The target was the energy transducer TonB from Pseudoalteromonas xiamenensis.

Target sequence: MKTTLLIAPILLTMTACNTINSKKVALDYIDLSKQEQQNQLEQYWTLKKNIPPVYPVSAAANGKSGCVDVVFGINPEGKMEGYSIRSSYPKGVFDDAAVIAVSKWRWDPTQDNVAKKPVLTSVRLDFMLLKDANDAQFLANCPMAHS

Starting minibinder (82 residues): QSVKEYLKEKSKKLSNDPKEYKEQIYSILEYLAEVVVESEEEFEENKKQVKDFLEELLKKEKDEEKKEIIKIALKAVVAARQ

Structure prediction before any mutation:
Amino acid sequence: MKTTLLIAPILLTMTACNTINSKKVALDYIDLSKQEQQNQLEQYWTLKKNIPPVYPVSAAANGKSGCVDVVFGINPEGKMEGYSIRSSYPKGVFDDAAVIAVSKWRWDPTQDNVAKKPVLTSVRLDFMLLKDANDAQFLANCPMAHS
Amino acid sequence: QSVKEYLKEKSKKLSNDPKEYKEQIYSILEYLAEVVVESEEEFEENKKQVKDFLEELLKKEKDEEKKEIIKIALKAVVAARQ
């Protein structure tokens, strides 16, 4: 006399949303997304259409300033294709506004990029209320970019 | 729909209820973010049209709760961004 108990394990898999290398377009990107490589972007693509982000009204209502570091692909048409949020402060507050802005950007291939090679790059977008220009917490989490 | 036409239609339907008014005013910022533009110059012109519209509303508005709603929207329009 034996009782067999079958236990079905529930495996909750955490899928990283917003990765640009798994689901969108299987492009062979030249990876220029690391900070030291960003100056190489000018060899491949020139930013033609630079649309600033719109400040989220809820963030303005709550007096929040912050920044978002977006990693994204430039496809052969000179458009954003795929993105991920590498970091953001405050987490989740400015992410959508940053991505919407970058999604509107347009790039022209340079004369050295006749093949229109796709690249992976990044940008940091800052969202700053005037009162926070010298705020220590803002500056600590969104440091000024230096050469 | 151009930002000018959008704002004209929005102004005809502004509610006296502050909660609905807030949703209407804040949706203008969502529209500004979503509208297709061909250049940075066009975006800045659209932003100026939204700013001017909100400033005119603020001048006319006497309800303190609605004035605060408009001021928050203006703060978002004029906030510094990259």

All structures and effects on binding were computed, not measured, and reflect how a predictive model judged each interface.

The first design combined two swaps in the binder, E34D in helix 2 and A79P in the loop after helix 4. E34 had grazed target K104, and A79 had rested against target Y55. This design was expected to be a stronger binder than the starting sequence and became the reference. D34 made no lasting contact, while P79 stayed on Y55. Binder I72, A76 and A80 gained contacts with target A60, Y55 and L129, respectively, and binder K75 left target A60 and L129. Proline may have steadied the loop by restricting its backbone, although this design alone could not separate the swaps.

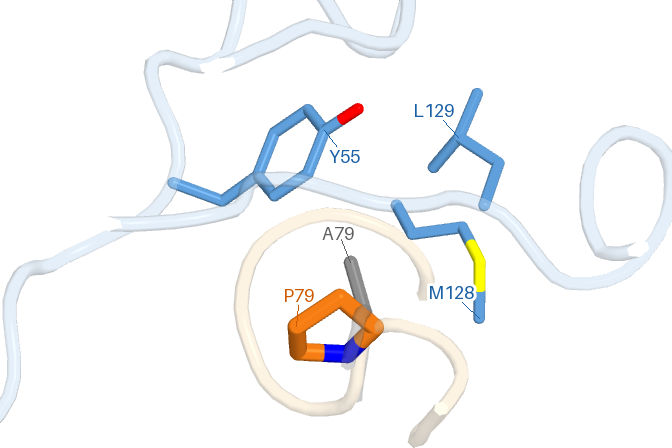
A79P near target Y55, M128 and L129, with the old side chain in gray, the new one in orange and target residues in blue. In every panel, a dashed line is a polar contact in that particular model; the text counts only contacts that most of the models share.

P79A removed the proline lying against target Y55 while retaining D34. A weaker binder was expected. Alanine still reached Y55 and binder K75 regained target L129, but binder A80 lost target L129 and L130. In this background, proline probably helped position the strand that followed it.

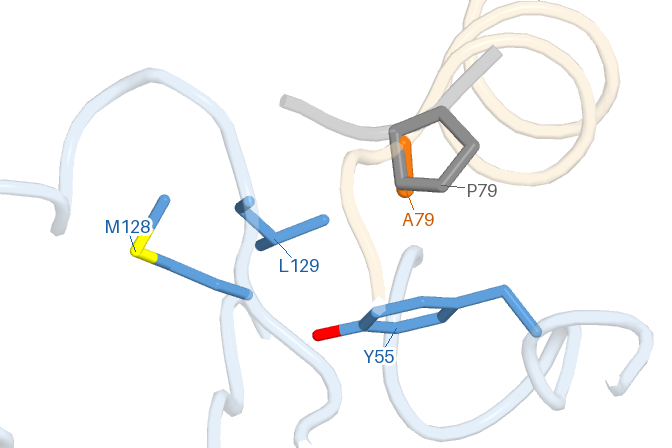
P79A beside target Y55, M128 and L129.

In helix 3, F43I replaced a ring that had nestled against target I51, P52 and V54. The design was expected to be a much weaker binder. It could not be placed reliably on the target, so its contacts were unknown. Isoleucine is also hydrophobic, but its shorter, branched side chain presumably could not span this nonpolar patch.

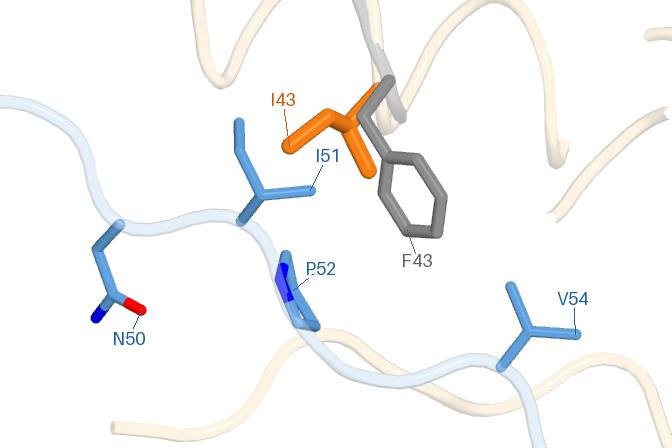
F43I superimposed on the reference pose, with target N50, I51, P52 and V54.

P79M and A80L were made together. P79 had contacted target Y55, and A80 had formed a backbone hydrogen bond with target M128 while sitting against M128, L129 and L130. The pair was expected to give a far weaker binder, and no dependable arrangement emerged. Larger side chains may have crowded the closely paired backbones, but neither swap could be blamed individually.

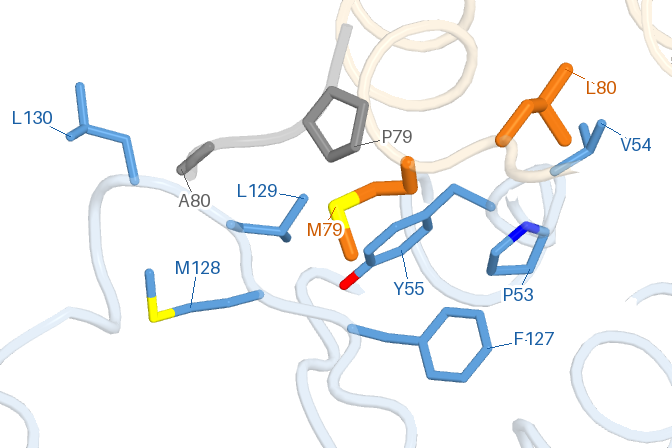
P79M and A80L overlaid on the reference pose, near target Y55, F127, M128, L129 and L130.

E38T changed a binder loop residue that had only brushed target K49. This variant was expected to be a weaker binder. Threonine made the same marginal contact, so the contacts offered no explanation, although losing a negative charge near the lysine might have mattered.

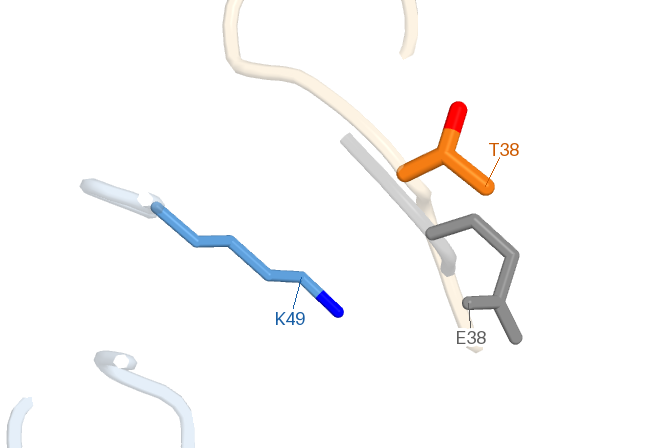
E38T next to target K49.

In the binder's terminal strand, R81A shortened an arginine that had lightly touched target M128. The expectation was a much weaker binder. Alanine touched M128 just as lightly, and the contacts did not account for so large an effect.

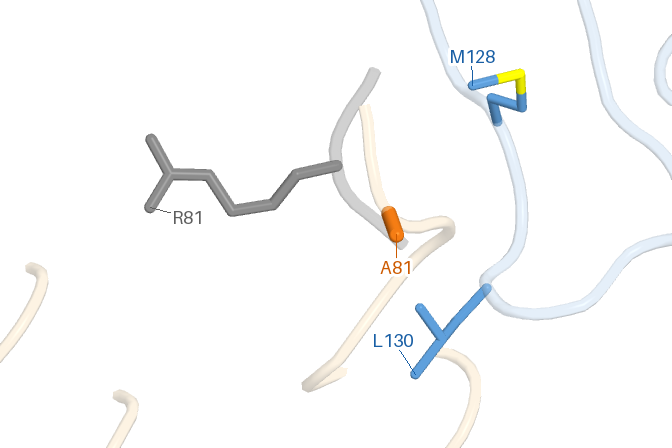
R81A with target M128 and L130.

V77I, at a helix 4 position with no persistent target contact, was paired with P79V, at the position facing target Y55. Together they were expected to make a much weaker binder. The modelled placement was uncertain. Valine might have changed the loop's shape, or isoleucine the binder's own packing, but these possibilities were not separated.

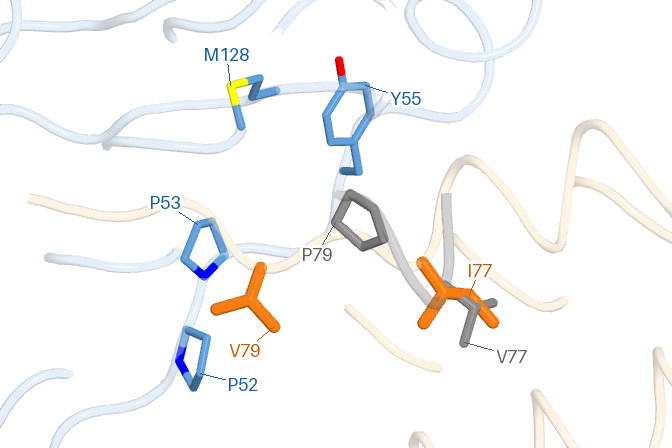
V77I and P79V superimposed on the reference pose, with target P52, P53, Y55 and M128.

The next design carried F43A and A76S. F43 had covered target I51, P52 and V54, and A76 in helix 4 had lain against target Y55 and V57. A far weaker binder was expected, with no trustworthy model of the complex. Loss of the ring was a plausible cause given F43I, though a polar hydroxyl against a largely nonpolar surface could also have contributed.

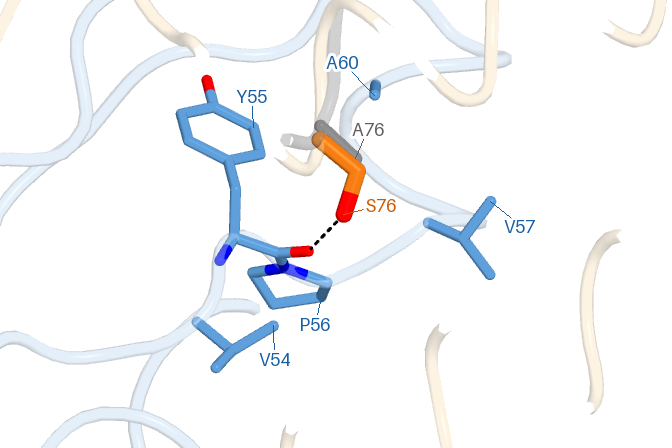
A76S among target V54, Y55, P56, V57 and A60.

E40S and F43Y both altered helix 3, where E40 had skimmed target N50, I51 and P52, and F43 had engaged target I51, P52 and V54. The result was expected to be a much weaker binder. S40 formed a hydrogen bond to the N50 backbone and Y43 retained I51 and P52, but both Y43 and binder L32 lost target V54. The added hydroxyl may have displaced the ring from its hydrophobic seat, although E40S could have shared responsibility.

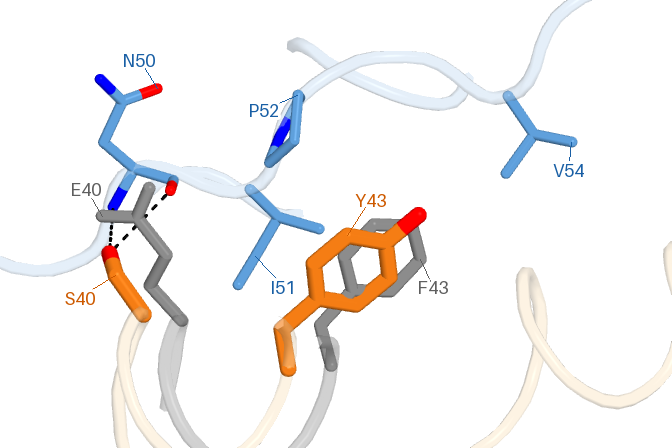
E40S and F43Y facing target N50, I51, P52 and V54.

K75L was combined with A80V. K75 had made glancing contact with target A60, while A80 had paired with the backbone of target M128 and touched M128, L129 and L130. This design was expected to be a far weaker binder. L75 remained at the edge of A60, whereas V80 lost the backbone bond and moved to target P53, Y55 and F127. Binder I72 and P79 also came away from target A60 and Y55, respectively. The bulkier valine may have drawn the strand into another position, but it was not tested alone.

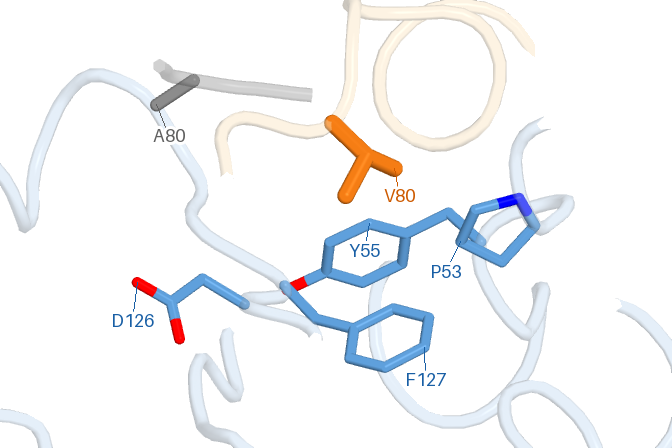
A80V with target P53, Y55, D126 and F127, the earlier binder overlaid on the new pose.

In helix 2, L29Y replaced a leucine that had leaned on target V57. With this swap the design was expected to be a stronger binder, and it became the reference, retaining D34 and P79. Y29 spread across target V54, Y55 and V57 and hydrogen-bonded to the Y55 backbone. Binder E30 and E40 settled against target V57 and P52, respectively, while binder L32 lost V54 and binder A76 lost Y55. Tyrosine probably suited this stretch because its ring covered more nonpolar surface and its hydroxyl satisfied an exposed backbone group.

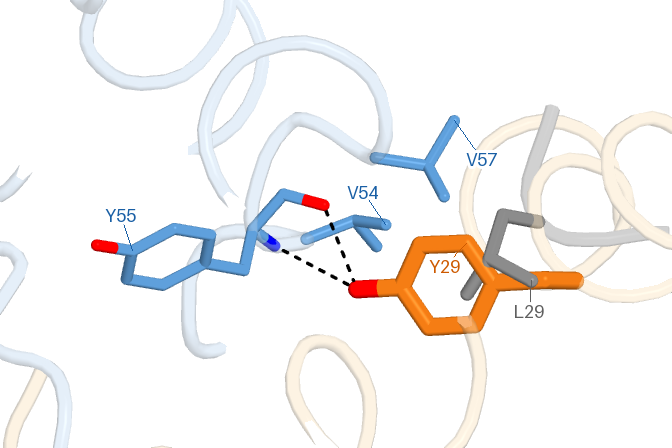
L29Y alongside target V54, Y55 and V57.

Y26F and V37Q followed. Y26 had contacted target V57, and V37 had rested on target I51 while making a backbone hydrogen bond to target K49. The combination was expected to be a weaker binder. F26 kept V57, and Q37 kept the hydrogen bond but lost I51. Farther away, binder A80 stopped packing against target M128, and binder R81 lost a salt bridge to target D126 present in the reference. Polar glutamine was probably a poorer partner for I51, although a role for the Y26 hydroxyl could not be excluded.

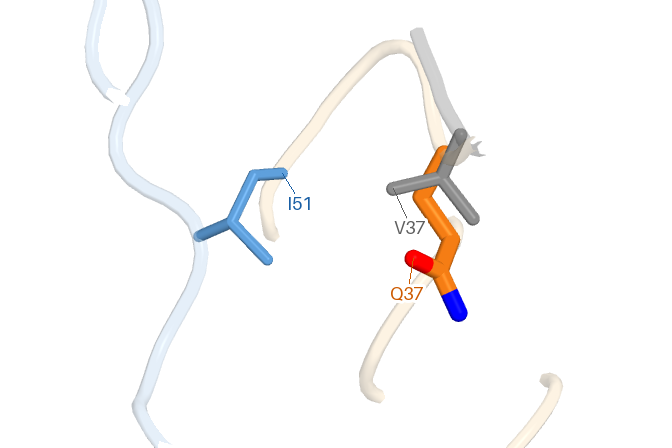
V37Q beside target I51.

R81A was then made in the Y29 reference, where R81 had lain against target D126 and M128, forming a salt bridge with the former and a backbone hydrogen bond with the latter. The design was expected to bind about as well as the reference, which was kept. A81 only grazed D126, and binder A80 lost its backbone bond to M128 and its packing against target M128 and L130. The contacts did not explain why these losses were tolerated, but the swap's effect evidently depended on the rest of the binder.

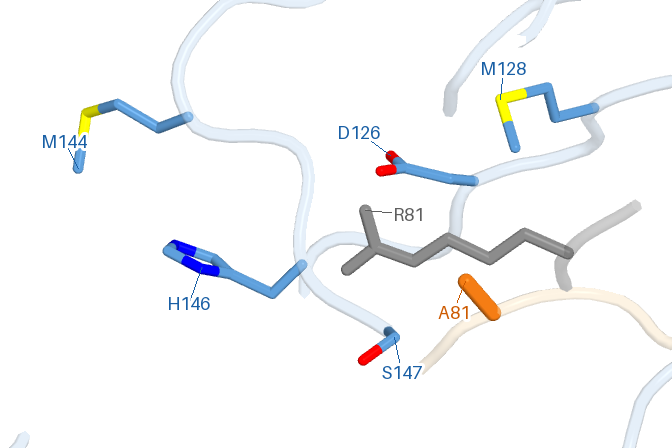
R81A with target D126, M128, M144, H146 and S147.

E38V and R81L replaced two charged residues, one at the fringe of target K49 and the other engaged with target D126 and M128. A much weaker binder was expected. V38 stayed marginal, and L81 touched M128 without the salt bridge or backbone bond. Binder A80 lost the same contacts as with R81A, while binder K75 gained target L129. Because R81A had been tolerated here, the missing salt bridge seemed an insufficient explanation; leucine's shape or the loss of E38, consistent with E38T, may have contributed.

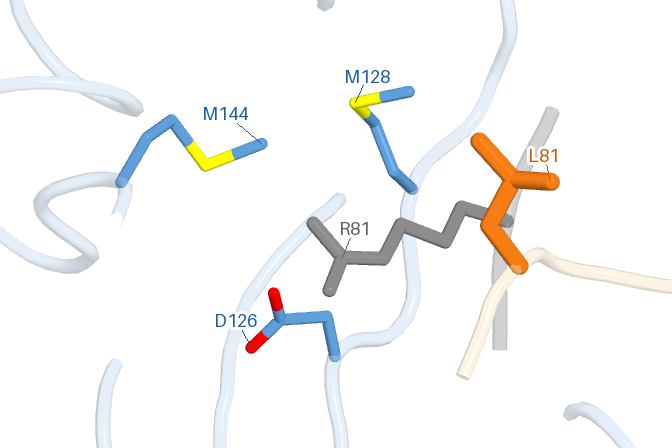
R81L near target D126, M128 and M144.

E30K and A73R introduced positive charges in helices 2 and 4. E30 had pressed against target V57, which A73 had scarcely reached. The design was expected to be a far weaker binder, and its position on the target was unresolved. Long cationic side chains may have fitted poorly around this hydrophobic residue, though neither swap was examined separately.

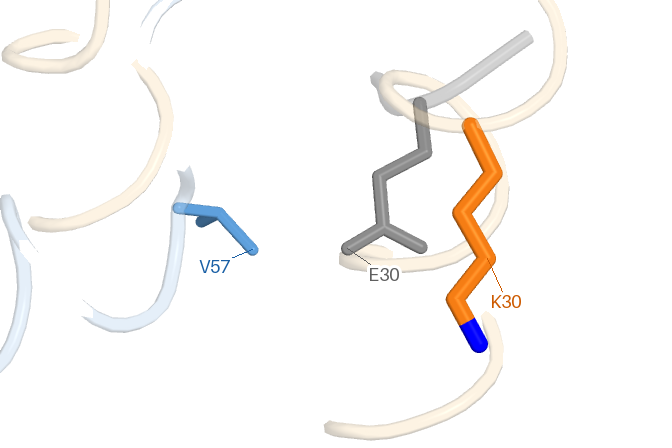
E30K superimposed on the reference pose, beside target V57.

P79A and R81A were combined, replacing the proline on target Y55 and the arginine bonded to target D126 and M128. This design was expected to be a stronger binder and became the reference. A79 contacted target Y55 and L129, and A81 moved onto target P53 and F127. Binder K75 gained target A60 and L129, and binder V78 took over target L130 from binder A80. Since R81A alone had made little difference in this background, removing the proline probably freed the strand to seat the small A81 side chain on a nonpolar patch. That option may have been unavailable when P79A was made with R81 and L29 still present.

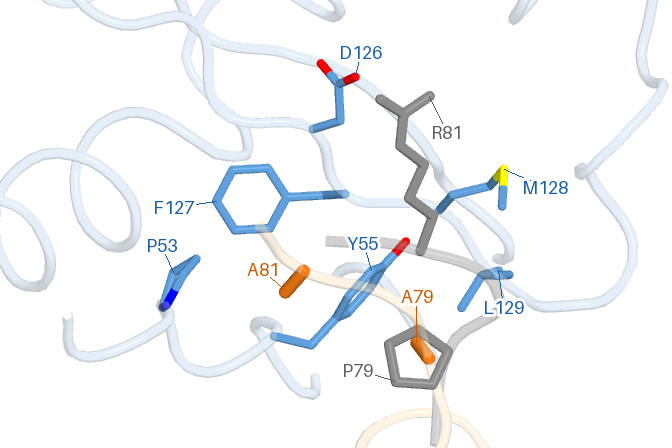
P79A and R81A with target P53, Y55, D126, F127, M128 and L129, the earlier binder overlaid on the new pose.

That design was the best overall and was expected to be a much stronger binder than the starting sequence, with a confidently modelled interface. It carried L29Y, E34D and R81A, position 79 having returned to alanine. No separate benefit of E34D was established.

Final sequence: QSVKEYLKEKSKKLSNDPKEYKEQIYSIYEYLADVVVESEEEFEENKKQVKDFLEELLKKEKDEEKKEIIKIALKAVVAAAQ

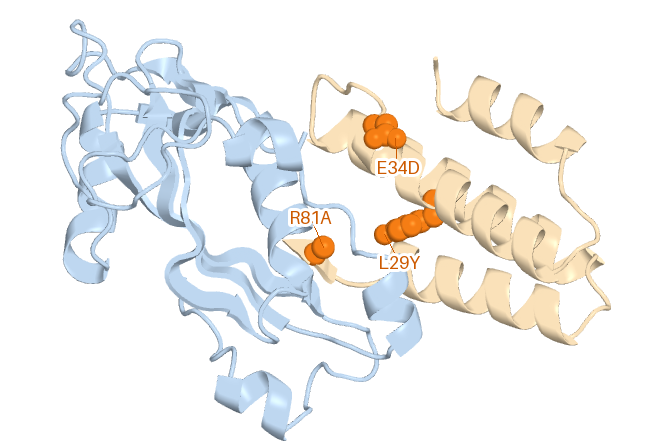
The final complex, with the target in pale blue, the binder in pale orange and side chains differing from the start as orange spheres.

Overall, the predictions favored hydrophobic coverage of the target from I51 to A61, supported by hydrogen bonds involving the backbone. They preferred tyrosine at binder position 29 to span target V54, Y55 and V57, and phenylalanine at position 43 for target I51, P52 and V54. Binder V37 on target I51, binder Y26 and A76 on target V57, and binder I72 on target A61 extended this surface. At binder positions 79 to 81, the favored solution alongside Y29 was a run of alanines, with binder A80 and Q82 pairing with the backbones of target M128 and D126; proline at 79 was preferred in the earlier background containing L29 and R81. The predictions argued against replacing binder F43 or E38. On the less certain evidence of paired swaps, they also disfavored bulk at position 80, methionine or valine at 79, polar side chains at 37 and 76, and positive charges at 30 and 73.